# Substitutions in a minibinder against a GatB/YqeY domain-containing protein

The target was a GatB/YqeY domain-containing protein from a Chloroflexia bacterium, or possibly one domain of it.

Target sequence: MSNQTRGTGTIAARLTEDMKEAMRSGDTVSRDTLRYLLAGLKNATIANGGTLDEDGERASLSRQAKQFRQSIEQFEAAGRDDLAGREKGQLQVLERYLPAGIDDDALRTLVTAVADEVGATGPKDMKSVMPVALERAGEGADGRRVNAIVREILAARS

Starting binder sequence: DPEIEEAARRIKARLSGMSSFEIRRRLDEAAASLRARRKAMGEPPPSPETIRRMILEALARLLR

Folding the sequences together gives this model.
């Protein structure tokens, strides 16, 4: 049998090995989380024509992390810390495979530079700044963090 | 939005015994289904991610 659709990036290999270890140790939470993440990477690999480099793997995992964070936020707001706690445990497993994000000070520096380049003078210029800031932040920050920093920087200019 | 609220109620009704993965899968399925119905009715529907978030928000309100 052929594994032609199997992911070829280094993160998929790490997930596979760690899933095997979780299976051997009886760690069902890690096993199930890693299996879910690996399935997501394999689907992304197929959608990309059968290969996915490490940057593509990180993008797929980052999108999944965003969904976990949205669920956590909503369940906490509803007072359902039991549901939020389950999501947090799974997000912790996922985060082992993502690099540390850009810190807030570096993100502020990036957004300030973007605002200067586009001539932004206040919150009305959100539409001019936000797309460029998102592109430059890339995988280093999610859009919620970028939005908060852009709002902070633009509010300081008004 | 009665369709968003109905989708959230269906997930809530089965929430006991659902794993986190099943909750997420049902959110994805409900969003895709609702989007497909609206697109078939000739409306330009919101993105699947937007509809998913709306269902999740409605579910959270029901869980309070």
């Amino acid at each position: 049998m052929s594994n032609q659709t199997r992911g070829t990036g280094t993160i998929a290999a790490r997930l596979t090995e760690d899933m095997k270890e979780a299976m051997r140790s009886g760690d069902t939470v890690s096993r199930d989380t890693l299996r879910y993440l690996l399935a997501g990477l394999k689907n992304a690999t197929i959608a990309n024509g059968g290969t996915l480099d490490e940057d593509g793997e990180r993008a797929s995992l980052s999108r999944q992390a965003k969904q976990f964070r949205q669920s956590i936020e909503q369940f906490e707001a509803a007072g359902r810390d039991d549901l939020a706690g389950r999501e947090k445990g799974q997000l912790q497993v996922l985060e082992r495979y993502l690099p540390a994000g850009i810190d807030d000070d570096a993100l502020r520096t990036l957004v300030t530079a973007v605002a200067d380049e586009v001539g932004a003078t206040g919150p009305k210029d959100m539409k001019s700044v936000m797309p460029v800031a998102l592109e430059r932040a890339g995988e280093g920050a999610d859009g919620r963090r970028v939005n908060a920093i852009v709002r902070e920087i633009l509010a300081a200019r008004s | 939005d009665p369709e968003i609220e109905e989708a959230a109620r269906r997930i809530k009704a089965r929430l006991s015994g659902m794993s986190s993965f099943e909750i997420r899968r049902r959110l994805d399925e409900a969003a895709a289904s609702l989007r497909a119905r609206r697109k078939a009715m000739g409306e330009p529907p919101p993105s699947p991610e937007t509809i998913r978030r709306m269902i999740l928000e409605a579910l959270a309100r029901l869980l309070r």

However plausible they seem, all structures and binding effects described here were computed rather than measured.

## Step 1: R to V at position 24

This substitution in the binder's second helix decreased predicted affinity. R24 had rested against the target's Y36 and F68 and formed a salt bridge with its E87. Valine kept the aromatic contacts but could offer the carboxylate no polar partner, which probably explained the decline. The starting design remained the current lead.

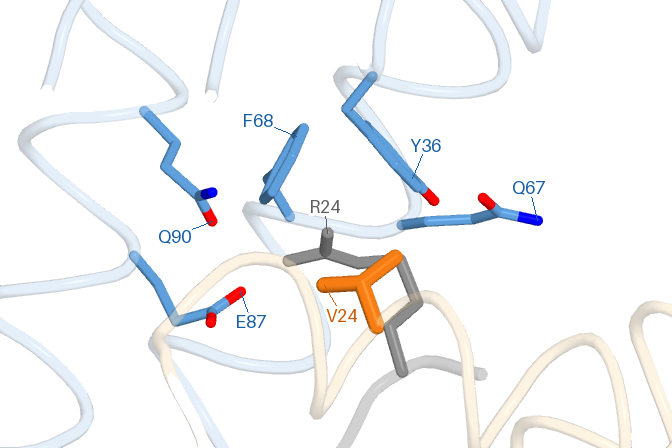
R to V at position 24 is shown near target Y36, F68 and E87, with the old side chain gray, the new one orange and target residues blue. In every panel, a dashed line is a polar contact in that particular model; the discussion ignores those that don't recur across predictions.

## Step 2: L to V at position 56 and R to Q at position 64

The pair was predicted to be severely damaging and was dropped. L56, in the binder's third helix, had lain against target Q70, Q74 and F75, while the terminal R64 touched target A78. The variant could not be placed reliably. Valine's shorter reach may have mattered, but neither substitution was tested alone.

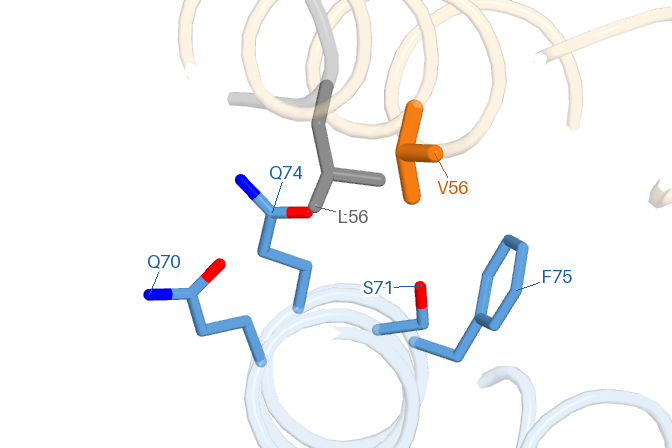
L to V at position 56 is shown with target Q70, S71, Q74 and F75.

## Step 3: M to Q at position 18

This loop substitution was predicted to be tolerated, scoring about level with the current lead, which stayed in place. Q18 only grazed target R86, where M18 had made a backbone hydrogen bond, and binder S20 lost its hydrogen bond to target E87. Neither bond appeared essential.

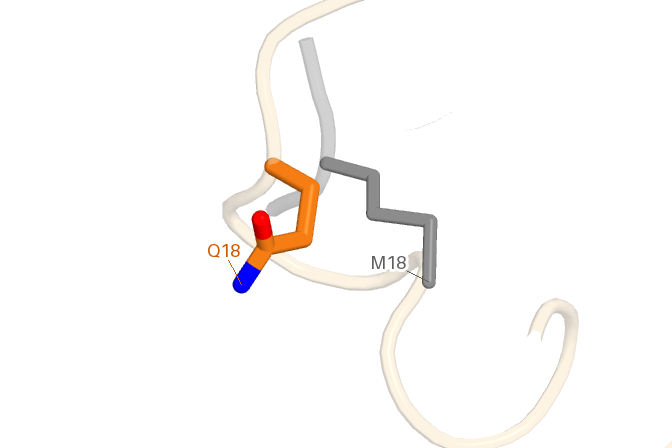
M to Q at position 18 is shown, with no target residue close enough to draw.

## Step 4: S to D at position 20, E to F at position 57 and A to M at position 60

The resulting design was expected to be a much weaker binder and was discarded. Binder S20 had hydrogen-bonded to target E87, and third-helix E57 and A60 had both touched target Q74. No dependable complex emerged. Aspartate might have repelled E87, or the bulkier side chains might have crowded Q74.

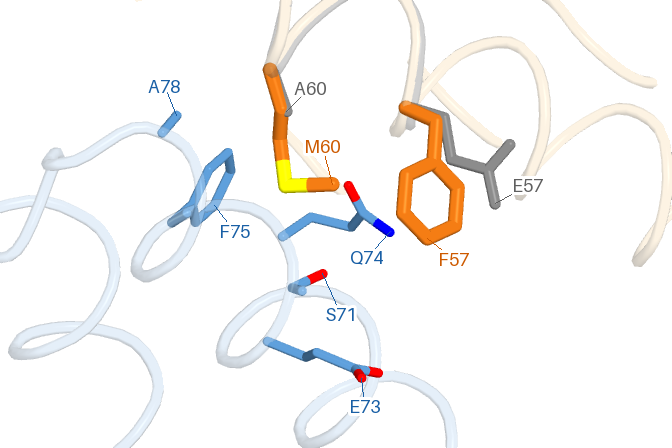
A to M at position 60 and E to F at position 57 are overlaid on the earlier pose near target S71, Q74, F75 and A78.

## Step 5: L to I at position 15 and E to D at position 49

These substitutions gave a better predicted binder, which became the current lead. In the binder's first helix, I15 brushed target L83 much as leucine had. In the third, D49 hydrogen-bonded to target Q67, whereas E49 had found no steady partner. The shorter acid may have held its carboxylate in a more useful place, though its contribution was not isolated. The gain came despite losing the bonds from binder M18 to target R86 and binder S20 to target E87.

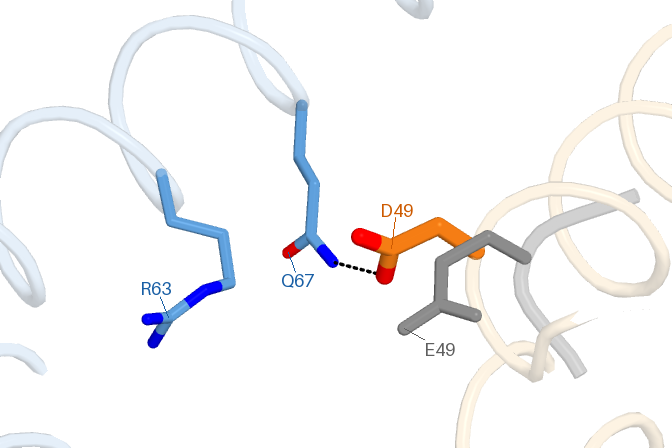
E to D at position 49 is shown with target R63 and Q67.

## Step 6: R to H at position 52

Predicted affinity decreased sharply, and the substitution was not kept. R52, in the binder's third helix, had leaned on target Q67, but histidine made no lasting contact. Hydrogen bonds from binder D49 to target Q67 and binder R24 to target Y36 also vanished, while binder S20 switched from target R86 to E87. In this sequence, the shorter side chain seemed to unsettle contacts well beyond its own.

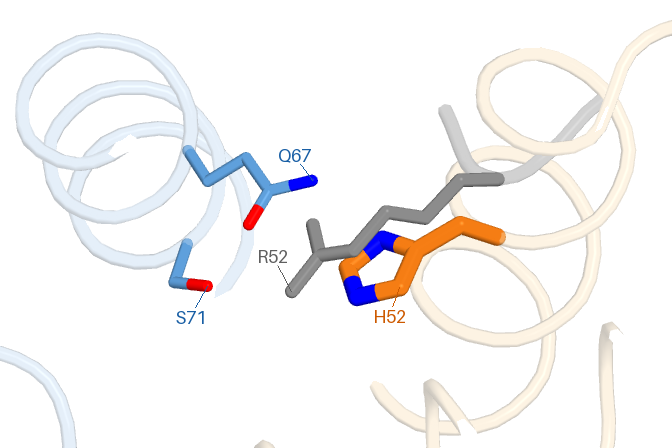
R to H at position 52 is shown with target Q67 and S71.

## Step 7: L to G at position 56

The glycine variant scored far below the current lead and was rejected. Binder L56 had nestled among target Q70, S71, Q74 and F75, and without it no trustworthy binding arrangement was found. Glycine removes the nonpolar side chain and also tends to destabilize helices, so both effects may have contributed.

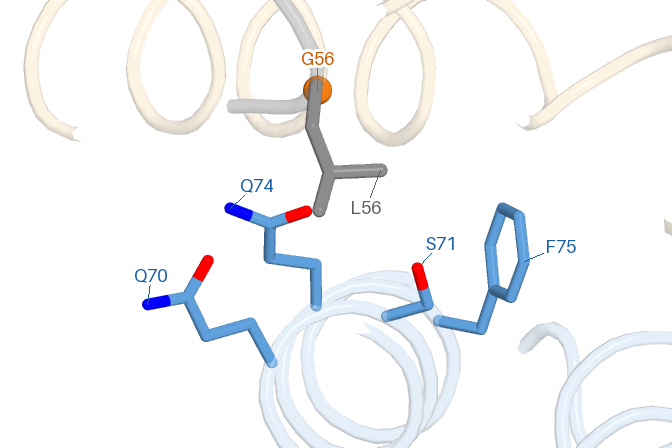
L to G at position 56 is shown with target Q70, S71, Q74 and F75.

## Step 8: F to Q at position 21, D to W at position 28 and R to E at position 64

This combination was a far poorer predicted binder, leaving the current lead unchanged. The binder's loop residue F21 had covered target D32, T33, Y36 and Q90, its second-helix D28 had skimmed Y36, and its R64 had met A78. With the variant's placement uncertain, the effects of losing a ring, adding a larger one and reversing a charge could not be separated.

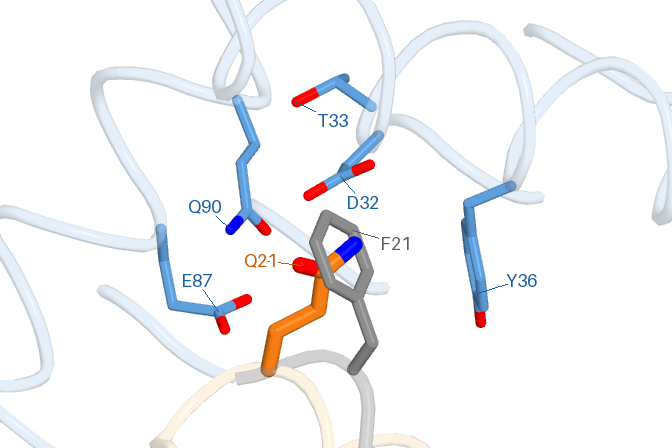
F to Q at position 21 is overlaid on the earlier pose near target D32, T33, Y36 and Q90.

## Step 9: I to D at position 23, D to N at position 49 and L to N at position 63

Together these were predicted to be highly damaging and were abandoned. Binder I23 had lightly touched target L83 and R86, D49 had bonded to target Q67, and L63, late in the third helix, had contacted target F75. No convincing complex was obtained. Polar groups at positions 23 and 63 may have suited the hydrophobic surface around F75 and L83 poorly.

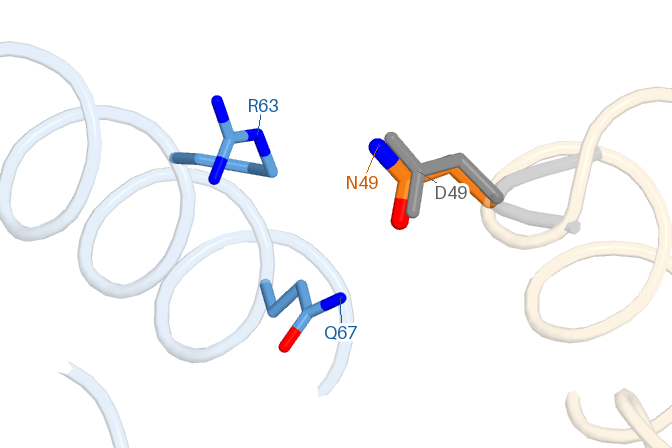
D to N at position 49 is overlaid on the earlier pose near target R63 and Q67.

## Step 10: R to K at position 52 and L to Y at position 63

A much weaker binder was expected from this pair, so it was set aside. Binder R52 and L63 had contacted target Q67 and F75, respectively, and the variant had no reliable placement. Lysine preserves charge but lacks arginine's flat end group, while tyrosine may have been too bulky beside F75.

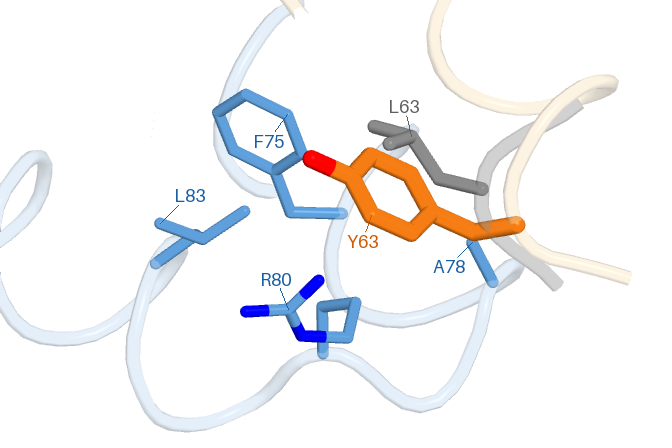
L to Y at position 63 is shown with target F75, A78, R80 and L83.

## Step 11: R to K at position 24, R to L at position 52 and L to I at position 56

Predicted affinity decreased steeply, and the current lead stood. Binder R24 had engaged target Y36, F68 and E87, R52 had touched target Q67, and L56 had sat beside target F75. Lysine and isoleucine look conservative, but they alter hydrogen-bond geometry and branching, respectively. No credible complex was available to show which substitution mattered.

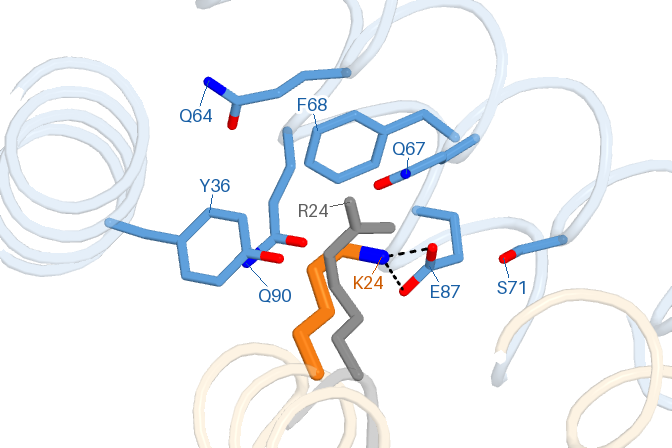
R to K at position 24 is shown with target residues including Y36, F68 and E87.

## Step 12: S to E at position 20 and L to Q at position 63

This design scored far below the current lead and was not retained. Binder S20 had hydrogen-bonded to target R86, and L63 had rested on target F75. The variant's position was unresolved. Glutamate could in principle pair with R86, but target E87 lay next door, and glutamine made position 63 polar.

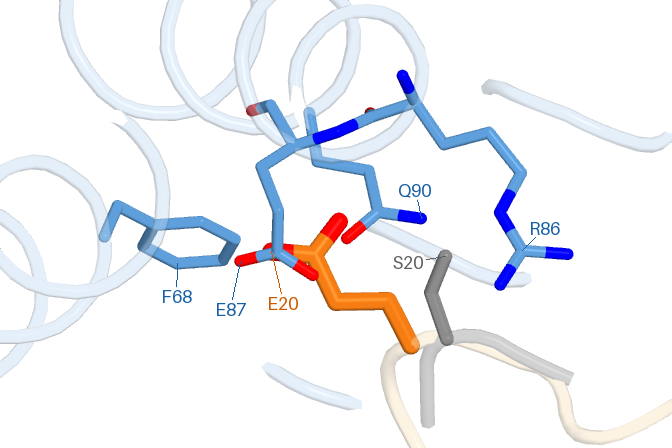
S to E at position 20 is overlaid on the earlier pose near target R86, E87 and Q90.

## Step 13: R to L at position 53

This third-helix substitution was predicted to be advantageous and was carried into the current lead. Leucine settled against target Q70, which arginine had only grazed, and binder M18 regained its backbone hydrogen bond to target R86. A compact, helix-favoring nonpolar residue may have fitted the glutamine's carbon chain better than a long, flexible, charged one.

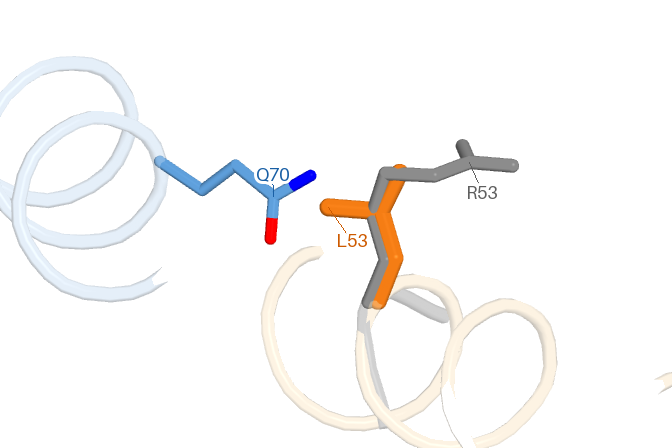
R to L at position 53 is shown with target Q70.

## Step 14: D to Y at position 49, E to V at position 57 and L to V at position 63

The triple variant was a poorer predicted binder and was not adopted. Binder D49 had by now formed a salt bridge with target R63, which tyrosine replaced with a hydrogen bond and close contact. Binder V57 still touched target Q74, and V63 kept target F75 while adding a backbone hydrogen bond to R80. Nearby, binder D28 gained a bond to target Y36 as S20 lost its bond to target R86. Giving up the charge pair, or placing β-branched valines in a helix, may have outweighed the gains.

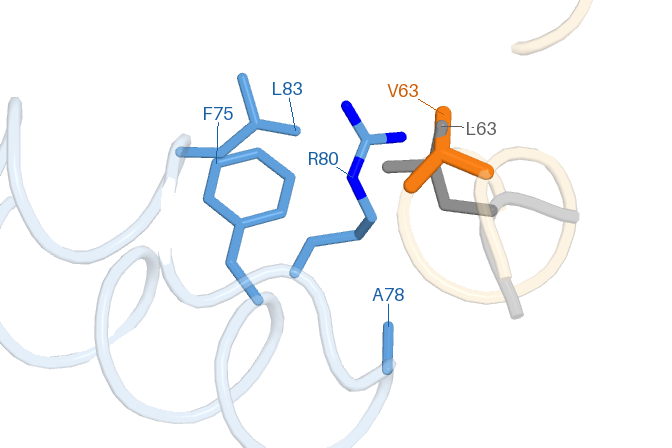
L to V at position 63 is shown with target F75, A78, R80 and L83.

## Step 15: I to V at position 23, L to Q at position 63 and R to Y at position 64

These substitutions were expected to weaken binding greatly and were discarded. Binder I23 had skirted target F75, L83 and R86, L63 had met F75, and R64 had met A78. As in the earlier combinations with an amide at position 63, the variant could not be positioned with confidence.

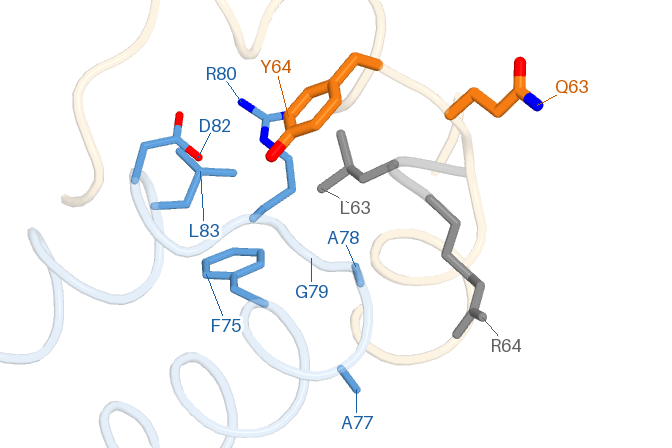
R to Y at position 64 and L to Q at position 63 are overlaid on the earlier pose near target F75, A78, R80 and L83.

## Step 16: M to G at position 18, R to Q at position 24 and R to H at position 52

Predicted affinity increased, and this design became the current lead. Binder R24 had been touching target Y36 and F68 without its earlier salt bridge. Q24 kept both, reached target Q67, and hydrogen-bonded to target S71 and E87, plausibly because an amide can both donate and accept. Binder H52 retained the contact with Q67, while G18 gave up the bond to target R86.

The surrounding contacts shifted too. Binder F21 left target D32, T33 and Y36, I23 and R25 moved against target F75 and Y36, respectively, and E22 approached the like-charged target D32. Histidine at position 52 had been predicted to be very damaging alone, so its effect apparently depended on context. No single substitution could be credited.

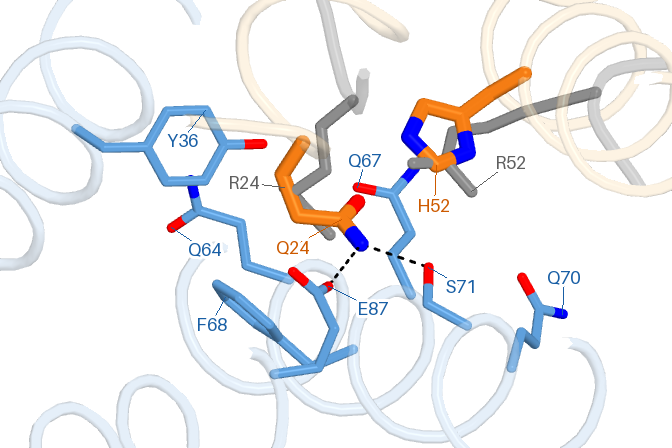
R to Q at position 24 and R to H at position 52 are shown with target Y36, Q67, F68, S71 and E87.

## Step 17: S to Q at position 20 and H to L at position 52

The pair scored far below the current lead and was dropped. Binder S20 had only brushed target R86, while H52 lay against target Q67. No reliable complex formed in the model. Glutamine may have crowded the loop, or leucine may have been a poor neighbor for Q67's amide.

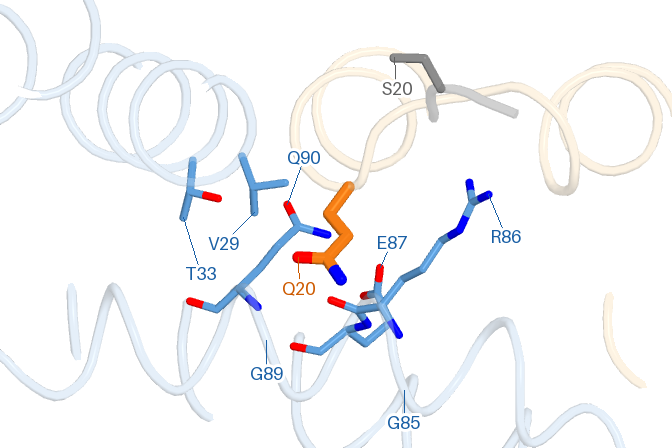
S to Q at position 20 is overlaid on the earlier pose near target R86, E87 and Q90.

## Step 18: S to T at position 19 and L to D at position 63

This was a much poorer predicted binder, and the current lead was kept. The binder's loop residue S19 had no steady partner, whereas L63 now sat among target F75, R80 and L83. The variant's placement was uncertain. Putting a charge against that largely hydrophobic patch seemed the likelier problem, despite the nearby arginine.

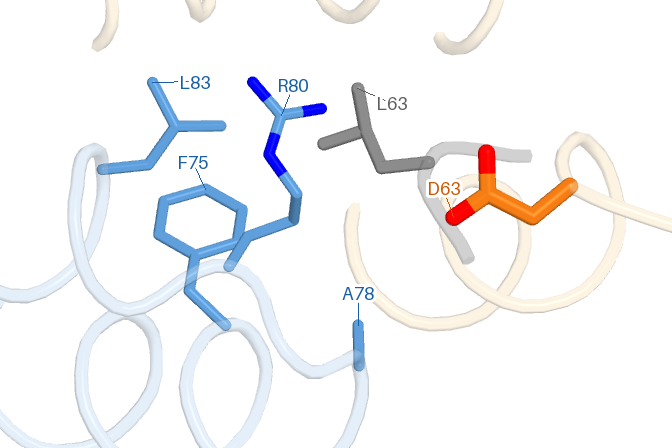
L to D at position 63 is overlaid on the earlier pose near target F75, A78, R80 and L83.

## Step 19: Q to R at position 24, H to R at position 52 and L to E at position 53

These substitutions were predicted to be strongly damaging and were rejected. Binder R24 restored the salt bridge with target E87 but lacked glutamine's contacts with Q67 and S71. Binder R52 still touched target Q67, and E53 rested on target Q70, which L53 had by then only grazed. Binder F21 returned to target D32, Y36 and Q90, while D28 and L59 lost contact with target Y36 and F75, respectively. Those losses may have outweighed the recovered contacts, though the size of the drop was not clearly explained.

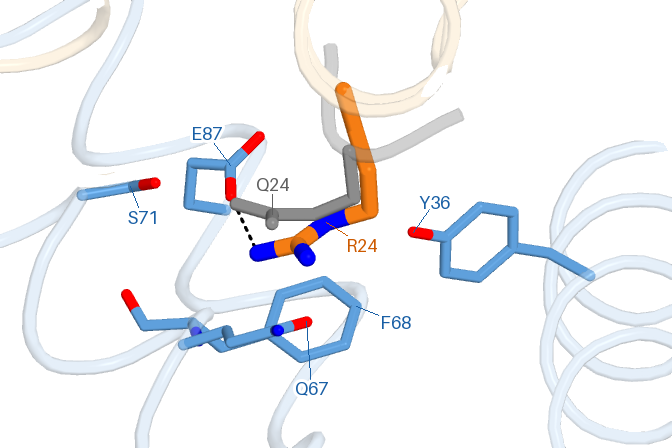
Q to R at position 24 is shown with target Y36, Q67, F68, S71 and E87.

## The resulting design

The design from step 16 was the best overall, a far better predicted binder than the start, with a confidently modelled interface. It carried the new residues I15, G18, Q24, D49, H52 and L53.

Final binder sequence: DPEIEEAARRIKARISGGSSFEIQRRLDEAAASLRARRKAMGEPPPSPDTIHLMILEALARLLR

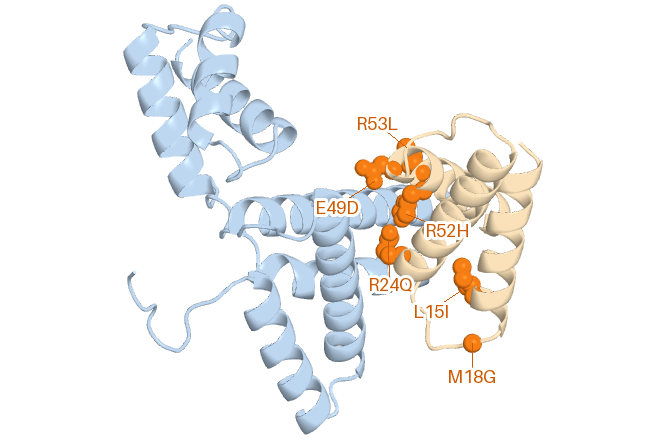
The final complex is shown with the target pale blue, the binder pale orange and side chains that differ from the start as orange spheres.

## What this target wants from a binder

The predictions favored nonpolar side chains around target F75 and L83, supplied by binder I15, I23, L56, L59 and L63. Leucine at position 56 had the most direct support. Binder A60 and R64 extended the interface over target Q74 and A78, and leucine was preferred to arginine at position 53, near target Q70.

Beside this patch, the predictions favored well-placed polar groups. Binder Q24 lay against target Y36 and F68 while bonding to S71 and E87, with binder R25 and D28 also meeting Y36. A short acid at position 49 paired with target R63 and Q67. Histidine at position 52 was favored only alongside G18 and Q24.

The predictions argued against valine at position 24, glycine at position 56 and histidine introduced alone at position 52. Polar or bulky residues at position 63 and replacements for S20 also fared badly, although only combinations tested them.